Designing a minibinder against pyrrolidone-carboxylate peptidase

A tryptophan on a surface loop was the landmark of this site, which lay on pyrrolidone-carboxylate peptidase from Corynebacterium. Around it were prolines, other hydrophobic side chains and several lysines. Our binder had 89 residues and met this surface mainly with its second and third helices and the loop after its first.

The target sequence: MRILLTAFSPFNGATENTSLAVVTNLAELLPNHKTQVLELPVAFANSHKVAISTAKQFRPDIILSFGEDATRNSINVETQAYNQQQATIPDNDGFQPKGKAIIPGGIPTIATNFPIWPKAVVASLRQTPWPMELSANPGGFVCNHLAYHLYSSPFPTLFMHVPALHSGNDAATAAADGDVAGEVRGMEADTSTPPTVSDPADAVQKIAETVWMFVDKLS

The starting binder: MSVKETIKELYRKLFRVYRRAHRKKKKKGDNSPDSFFPSDEDEREVIELRRELVALQQTMETEEEEKEFRKVYLEVKEENRDFWEDLAQ

Co-folded model of the target and the binder:
């Protein structure tokens, strides 16, 4: 397959974004696929434009998009996105929409356009290096905005949230951002317990391996 | 009609709408990625077709059924190779 792997730049004063580390490691685990890694701006106005423009040129069979969310303990596979923008912090361009539709008059909720419904694949993964769960709660920040545009596009996409696995100061900053999901929608508690790991790089590798196992089930 | 044939027909209809929407944007000279659909009618048609596809996907009980669903999608995607090439222009 041709797989476009998207991640985000650091935001809100952080120097890292765990999604980029995950995607970088994941690309090395997929030598039998043609992959492209894309680092997206954390920008409501631009992230989807960069993703769609790249997808037109690369012509992926699927897009796997990754975003960091400090409130999550597991890999959250987002089954739907919402036509709303509800940001508790500004994006990297200083834009902080509250209660605004992404597309005025557009559909309020859109399901993933992925060619396999993710529930069956996730259910088949019994023993993974990192917990993986379904979610219908992508938040109201740039991640949900991107997913809404990509799920509306002809490019089959699945968005995954990953935990924030930063150094000390960056981790505290990322944790402050994590309440966005709870503020925008009714939040189901993430009851999973992540494995104990010695450092962030080991956790990132385990997350990448778990996503690799997900991709392996597709073939 | 079999479930496999129904899935294939739904994807073929879906690509006909994507082609029509792309032709309308190209006719206007609109290369903007902000919205794929130049009209609400095209968008609504895609949404209804995708609802039918999701409903069929959710009836899949085995790994083999899920792989067959994806295989049918990839077949129709390849049938529409010229659309993807034109979209890259």
């Amino acid at each position: 397959m041709r797989i476009l792997l998207t991640a985000f730049s650091p935001f809100n004063g952080a120097t890292e974004n765990t999604s980029l580390a995950v995607v970088t490691n994941l690309a090395e685990l997929l030598p039998n696929h043609k992959t492209q890694v894309l680092e997206l701006p954390v920008a409501f106005a631009n992230s989807h434009k960069v993703a769609i423009s790249t997808a037109k040129q690369f012509r992926p069979d699927i897009i796997l998009s990754f975003g960091e969310d400090a409130t999550r303990n597991s890999i959250n596979v987002e089954t739907q996105a919402y036509n709303q923008q509800q940001a508790t912090i500004p994006d990297n361009d200083g834009f902080q929409p509250k209660g605004k539709a992404i597309i005025p008059g557009g559909i309020p909720t859109i399901a993933t356009n992925f060619p396999i419904w993710p529930k069956a694949v996730v259910a088949s993964l019994r023993q993974t290096p990192w917990p993986m769960e379904l979610s219908a709660n992508p938040g109201g920040f740039v991640c949900n905005h991107l997913a809404y545009h990509l799920y509306s596009s002809p490019f089959p996409t699945l968005f995954m949230h990953v935990p924030a696995l930063h150094s000390g100061n960056d981790a505290a900053t990322a944790a402050a951002d994590g309440d966005v999901a709870g503020e925008v929608r009714g939040m189901e508690a993430d009851t999973s317990t992540p494995p104990t790991v010695s450092d962030p790089a080991d956790a990132v590798q385990k997350i990448a391996e778990t996503v690799w196992m997900f991709v392996d089930k597709l073939s | 009609m079999s479930v496999k044939e129904t899935i294939k027909e739904l994807y073929r209809k879906l690509f006909r709408v994507y082609r029509r929407a792309h032709r309308k944007k190209k006719k206007k000279g609109d290369n903007s990625p902000d919205s794929f659909f130049p009209s609400d009618e095209d968008e609504r048609e895609v949404i209804e077709l995708r609802r039918e596809l999701v409903a069929l996907q959710q009836t899949m009980e085995t790994e083999e059924e899920e792989k067959e669903f994806r295989k049918v999608y990839l077949e129709v995607k390849e049938e529409n190779r010229d659309f993807w090439e034109d979209l890259a222009q």

Nothing here was measured: every complex was a computed structure, and every effect on binding was estimated from its modelled interface. Each step mutated the current lead, the best design up to that point, and was compared with it.

We began with S35M and Q57Y. The binder's S35 only grazed target I103, while its Q57, in the second helix, hydrogen-bonded to the backbone of F114 and P115 and lay against that tryptophan, W117. Predicted affinity fell sharply. The variant had no reliable binding pose. A bulky tyrosine may have been unable to replace the amide's hydrogen bonds, though S35M could also have contributed.

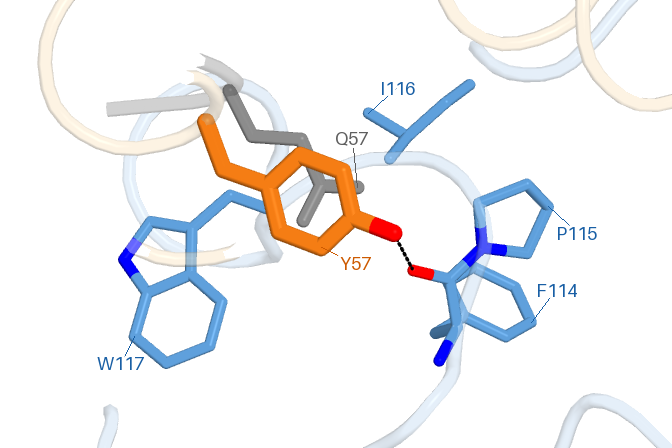
Q57Y beside target F114, P115, I116 and W117, with the old side chain gray, the new one orange and target residues blue. Dashes in these pictures mark polar contacts in a single prediction; the text follows the consensus of the predictions, so the two can differ.

The next step combined S35Y with R50W. The binder's R50, also in the second helix, rested on target I110 and N113 and hydrogen-bonded to the backbone of A111 and Y151. There was a steep fall in predicted affinity, and again no trustworthy pose. A rigid indole probably could not reach backbone oxygens as arginine's long, flexible side chain did.

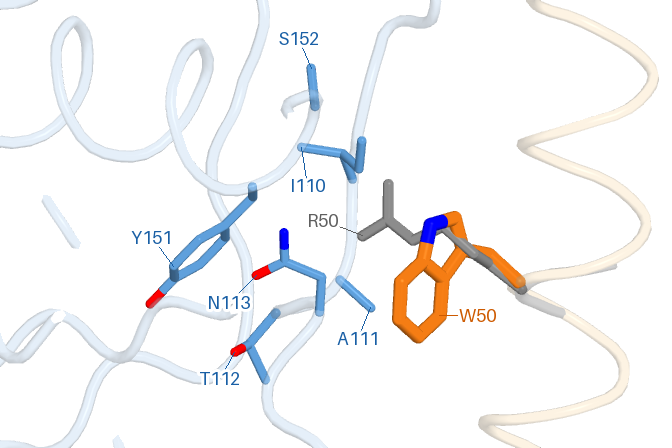
R50W, laid onto the earlier design's pose, near target I110, A111, N113 and Y151.

Then came R50M, at the same arginine, with F37H, at a binder loop residue that brushed target S152. Predicted affinity dropped a long way, and the complex could not be modelled with confidence. Methionine is flexible but has no hydrogen bond donor in its side chain, so flexibility alone seemed insufficient.

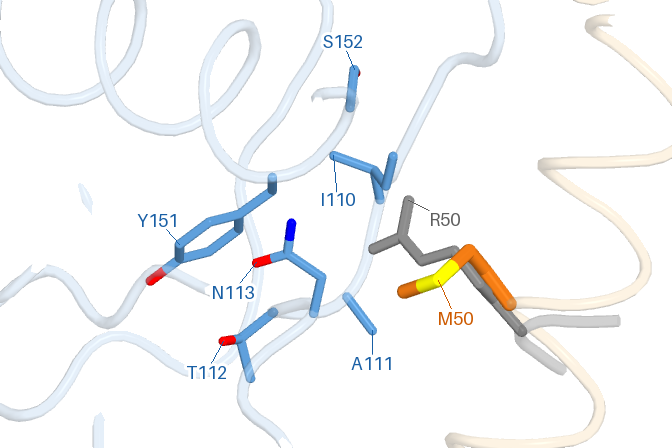
R50M, laid onto the earlier design's pose, near target I110, A111, N113 and Y151.

R50F followed, paired with R81M in the third helix, where the old arginine had made only glancing contact with target R59. This too lowered predicted affinity greatly and left the pose uncertain. All three replacements for R50 had removed its guanidinium group, which suggested that its hydrogen bonds mattered, although each came with a second mutation.

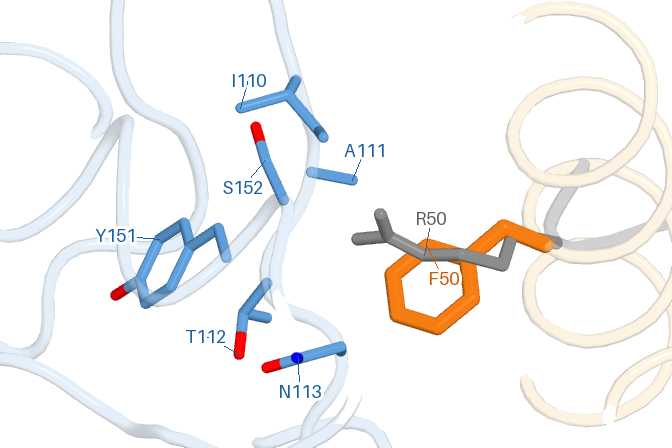
R50F, laid onto the earlier design's pose, near target I110, A111, N113 and Y151.

Another step joined F37T, at the residue skimming target S152, to L87E. The binder's L87, near the end of the third helix, lay against target K56 and F155. Predicted affinity fell heavily, with no dependable pose. A carboxylate would be a poor neighbor for a phenyl ring, even with a lysine nearby, but the loss of F37 was an equally open explanation.

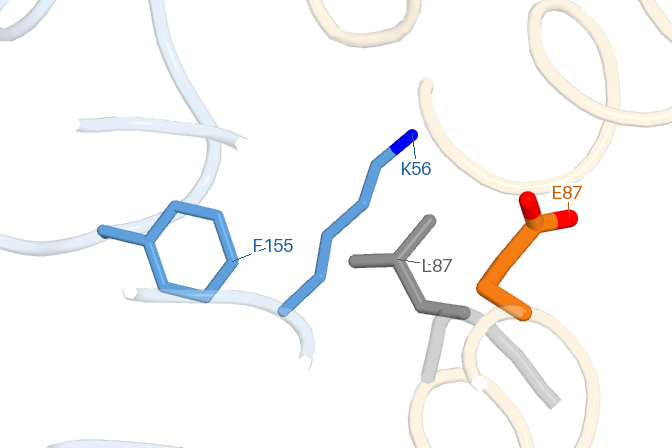
L87E beside target K56 and F155.

Still on the starting design, we came to Y18R and Q58K. The binder's Y18, in the first helix, leaned on target P154, and its Q58 on W117. Predicted affinity rose, and both mutations entered the current lead. R18 kept the proline contact and added hydrogen bonds to the backbone of S152 and S153, while K58 stayed against W117. Nearby, the binder's D34 gained a hydrogen bond to target H48 but lost its salt bridge to K49, and the binder's P33 left I52. The new backbone bonds were a plausible cause, as was a positive charge beside the tryptophan ring; this step could not separate them.

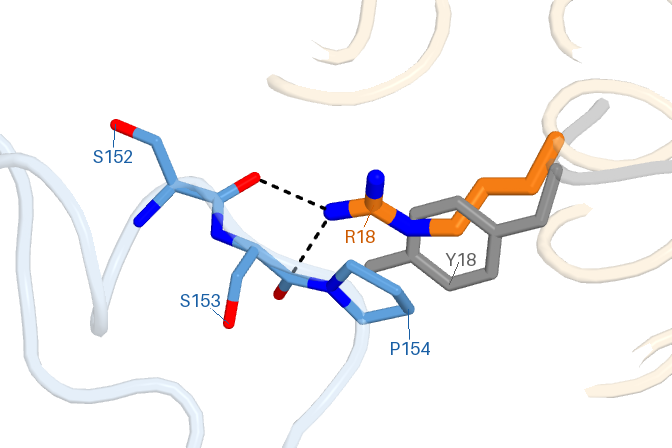
Y18R beside target S152, S153 and P154.

D34M and K67N came next. The binder's D34 hydrogen-bonded to target H48 and, through its own backbone, to H149. Its K67, in the third helix, lay along the target's terminal S219 and bonded to that residue's backbone. A large drop in predicted affinity followed, and no convincing pose emerged. Methionine could not have kept the aspartate's side-chain bond, and asparagine may have been too short to reach S219.

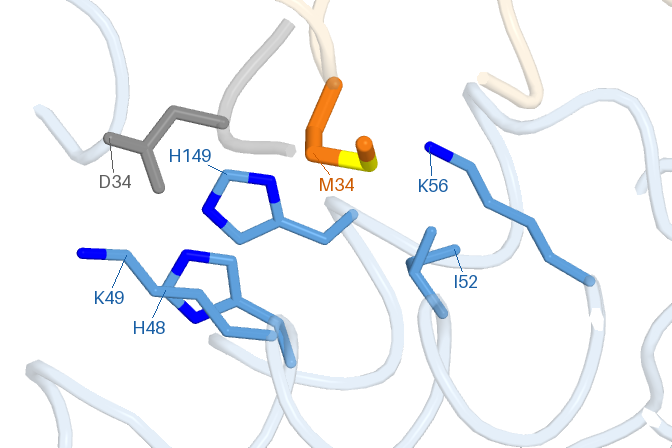
D34M near target H48, K49 and H149.

E66N was tried alone, at a third-helix glutamate that pressed against target I116 and A120. Predicted affinity went up, and the mutation was carried forward. N66 touched only I116, so added contact did not explain the gain. More likely, a shorter, neutral side chain cost less to bury against these nonpolar residues than a carboxylate did.

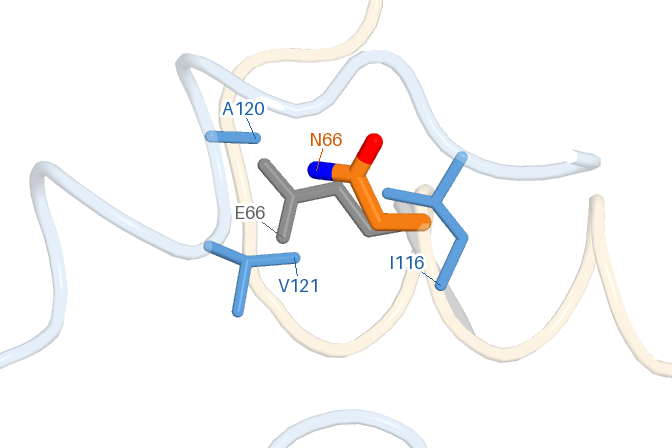
E66N near target I116, A120 and V121.

One turn away, E63D shortened a binder glutamate that formed a salt bridge with target K217. Predicted affinity held level, so the current lead kept E63. The aspartate made the same bridge, suggesting that either length could meet the flexible lysine.

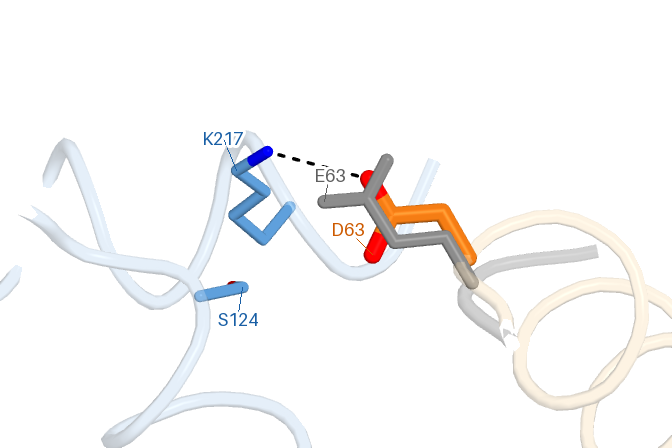
E63D near target S124 and K217.

The following step paired F69M with R70M in the third helix. The binder's F69 scarcely reached target P115, whereas its R70 lay among M1, P115, I116 and L218 and hydrogen-bonded to the backbone of L218. Up went the predicted affinity, and both methionines joined the current lead. M70 gave up the hydrogen bond but extended its packing to I62 and F114, while M69 only brushed P115 and I116. The binder's E63 and K67 now also lay against K217 and its L74 against M1, though its Q57 lost the bond to F114. This hydrophobic pocket probably suited methionine better than a charged arginine, but neither mutation was tested alone.

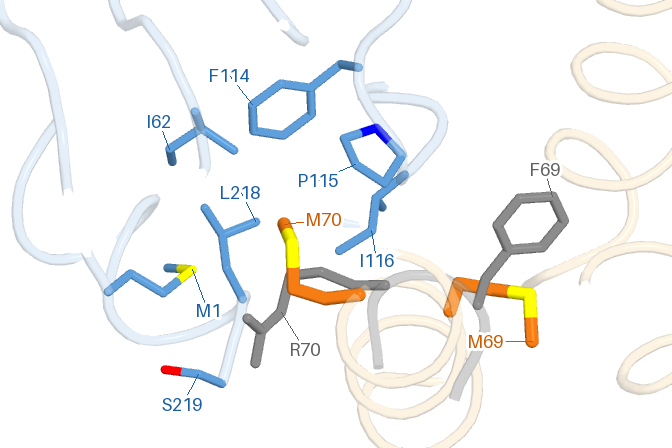
R70M and F69M near target M1, I62, F114, P115, I116 and L218.

K67R then replaced the binder lysine that lay against target K217 and S219 and bonded to the backbone of S219. Predicted affinity was essentially unchanged, and the lysine stayed. Arginine bonded to the backbone of D216 and K217 as well as S219. At an exposed chain end, those extra bonds may simply have replaced bonds to water.

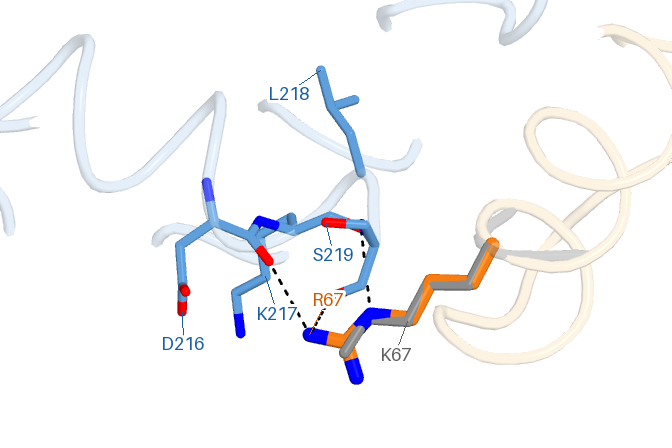
K67R beside target D216, K217, L218 and S219.

With L87A, we returned to the binder leucine resting on target K56 and F155. Predicted affinity fell, and the current lead kept its leucine. Alanine lost F155 and hardly reached K56. The binder's Y73 and W84 gained contacts with target D61 and R59, but its F83 left P154, and its E63 and K67 stopped packing against K217. This single mutation suggested that the position needed hydrophobic bulk, which also fitted the earlier result with glutamate.

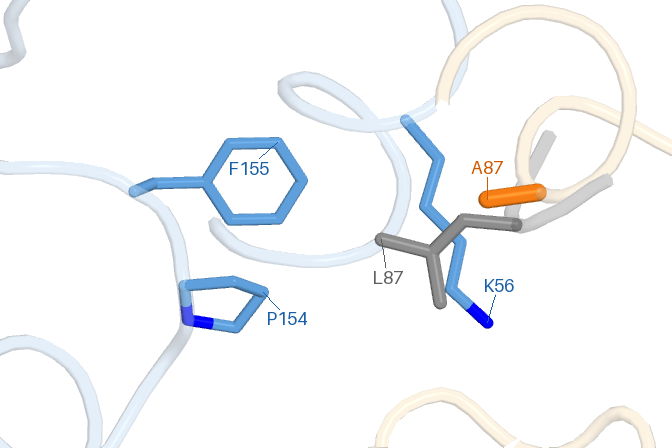
L87A near target K56, P154 and F155.

E85D shortened a binder glutamate that leaned on target R59. It made no real difference to predicted affinity and was not kept. D85 did form a salt bridge with R59, but ion pairs exposed to water often contribute little.

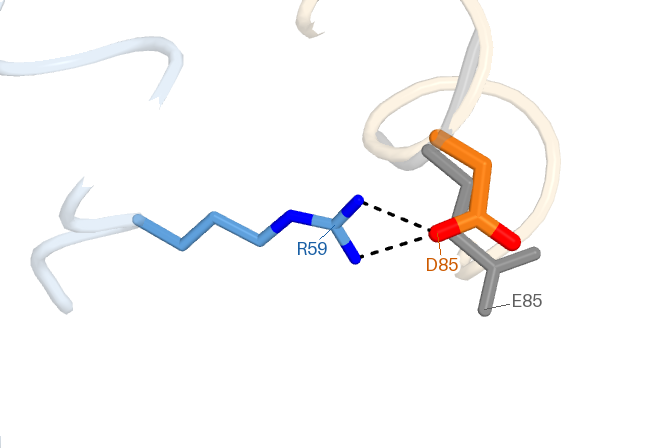
E85D beside target R59.

I47F was then combined with K67R. The binder's I47, in the second helix, sat on target I107 and I110, and K67 still lay against K217 and S219. Predicted affinity stayed about where it was, and neither mutation was adopted. F47 touched only I107, R67 bonded to the backbone of D216 and S219, and the binder's D34 settled against H48 and K49. Since K67R alone had been neutral, the larger ring apparently offered no advantage.

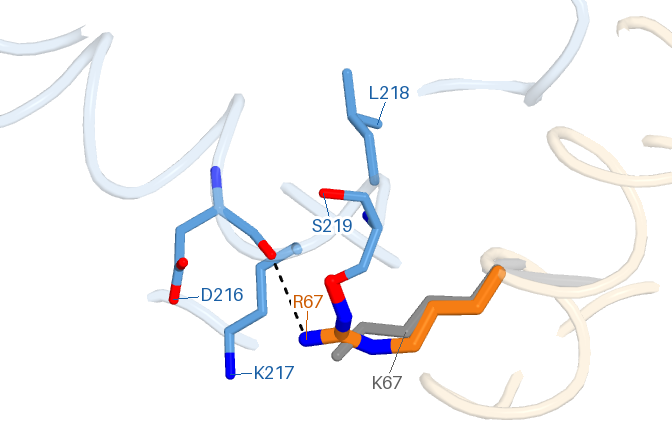
K67R beside target D216, K217, L218 and S219.

K77R and W84F came together in the third helix. The binder's K77 formed a salt bridge with target D61 and hydrogen-bonded to the backbone of R59 and P60, while its W84 covered P154 and F155. Predicted affinity neither rose nor fell appreciably, leaving the current lead in place. Both new side chains kept those contacts. Elsewhere, the binder's Y73 and E85 gained polar links to target D61 and R59, and its M70 lost I62. Preserving the charge and the aromatic ring was probably enough.

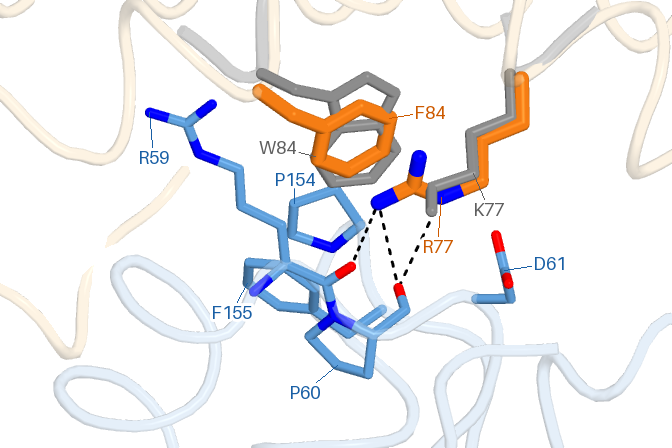
K77R and W84F near target R59, P60, D61, P154 and F155.

The best design overall therefore carried Y18R, Q58K, E66N, F69M and R70M. Its predicted affinity stood far above that of the start, and its interface was modelled with confidence.

The final binder: MSVKETIKELYRKLFRVRRRAHRKKKKKGDNSPDSFFPSDEDEREVIELRRELVALQKTMETEEENKEMMKVYLEVKEENRDFWEDLAQ

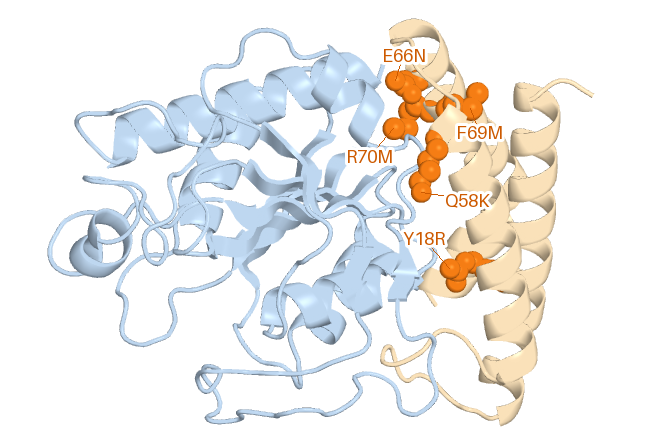
The whole final complex, with the target pale blue, the binder pale orange and side chains that differ from the start as orange spheres.

So what did this target want from a binder? The predictions favored hydrophobic side chains on its nonpolar patches: methionine at binder position 70 in the pocket around target I116 and L218, leucine at 87 against F155, and an aromatic ring at 84 over P154. Beside target I116, they preferred a short, neutral residue at binder position 66.

They also favored hydrogen bond donors facing the target's exposed backbone: arginine at binder positions 18 and 50, glutamine at 57, and lysine or arginine at 67 and 77. The best design kept an aspartate at 34 by target H48, placed a lysine at 58 against W117, and had an acid at 63, where either length served, facing K217. The predictions argued against shrinking L87, putting charge against the hydrophobic patches, or trading the binder's R50, Q57 or D34 for hydrophobic or aromatic residues, though much of that evidence came from paired mutations. Extra polar contacts at the rim brought no predicted gain on their own.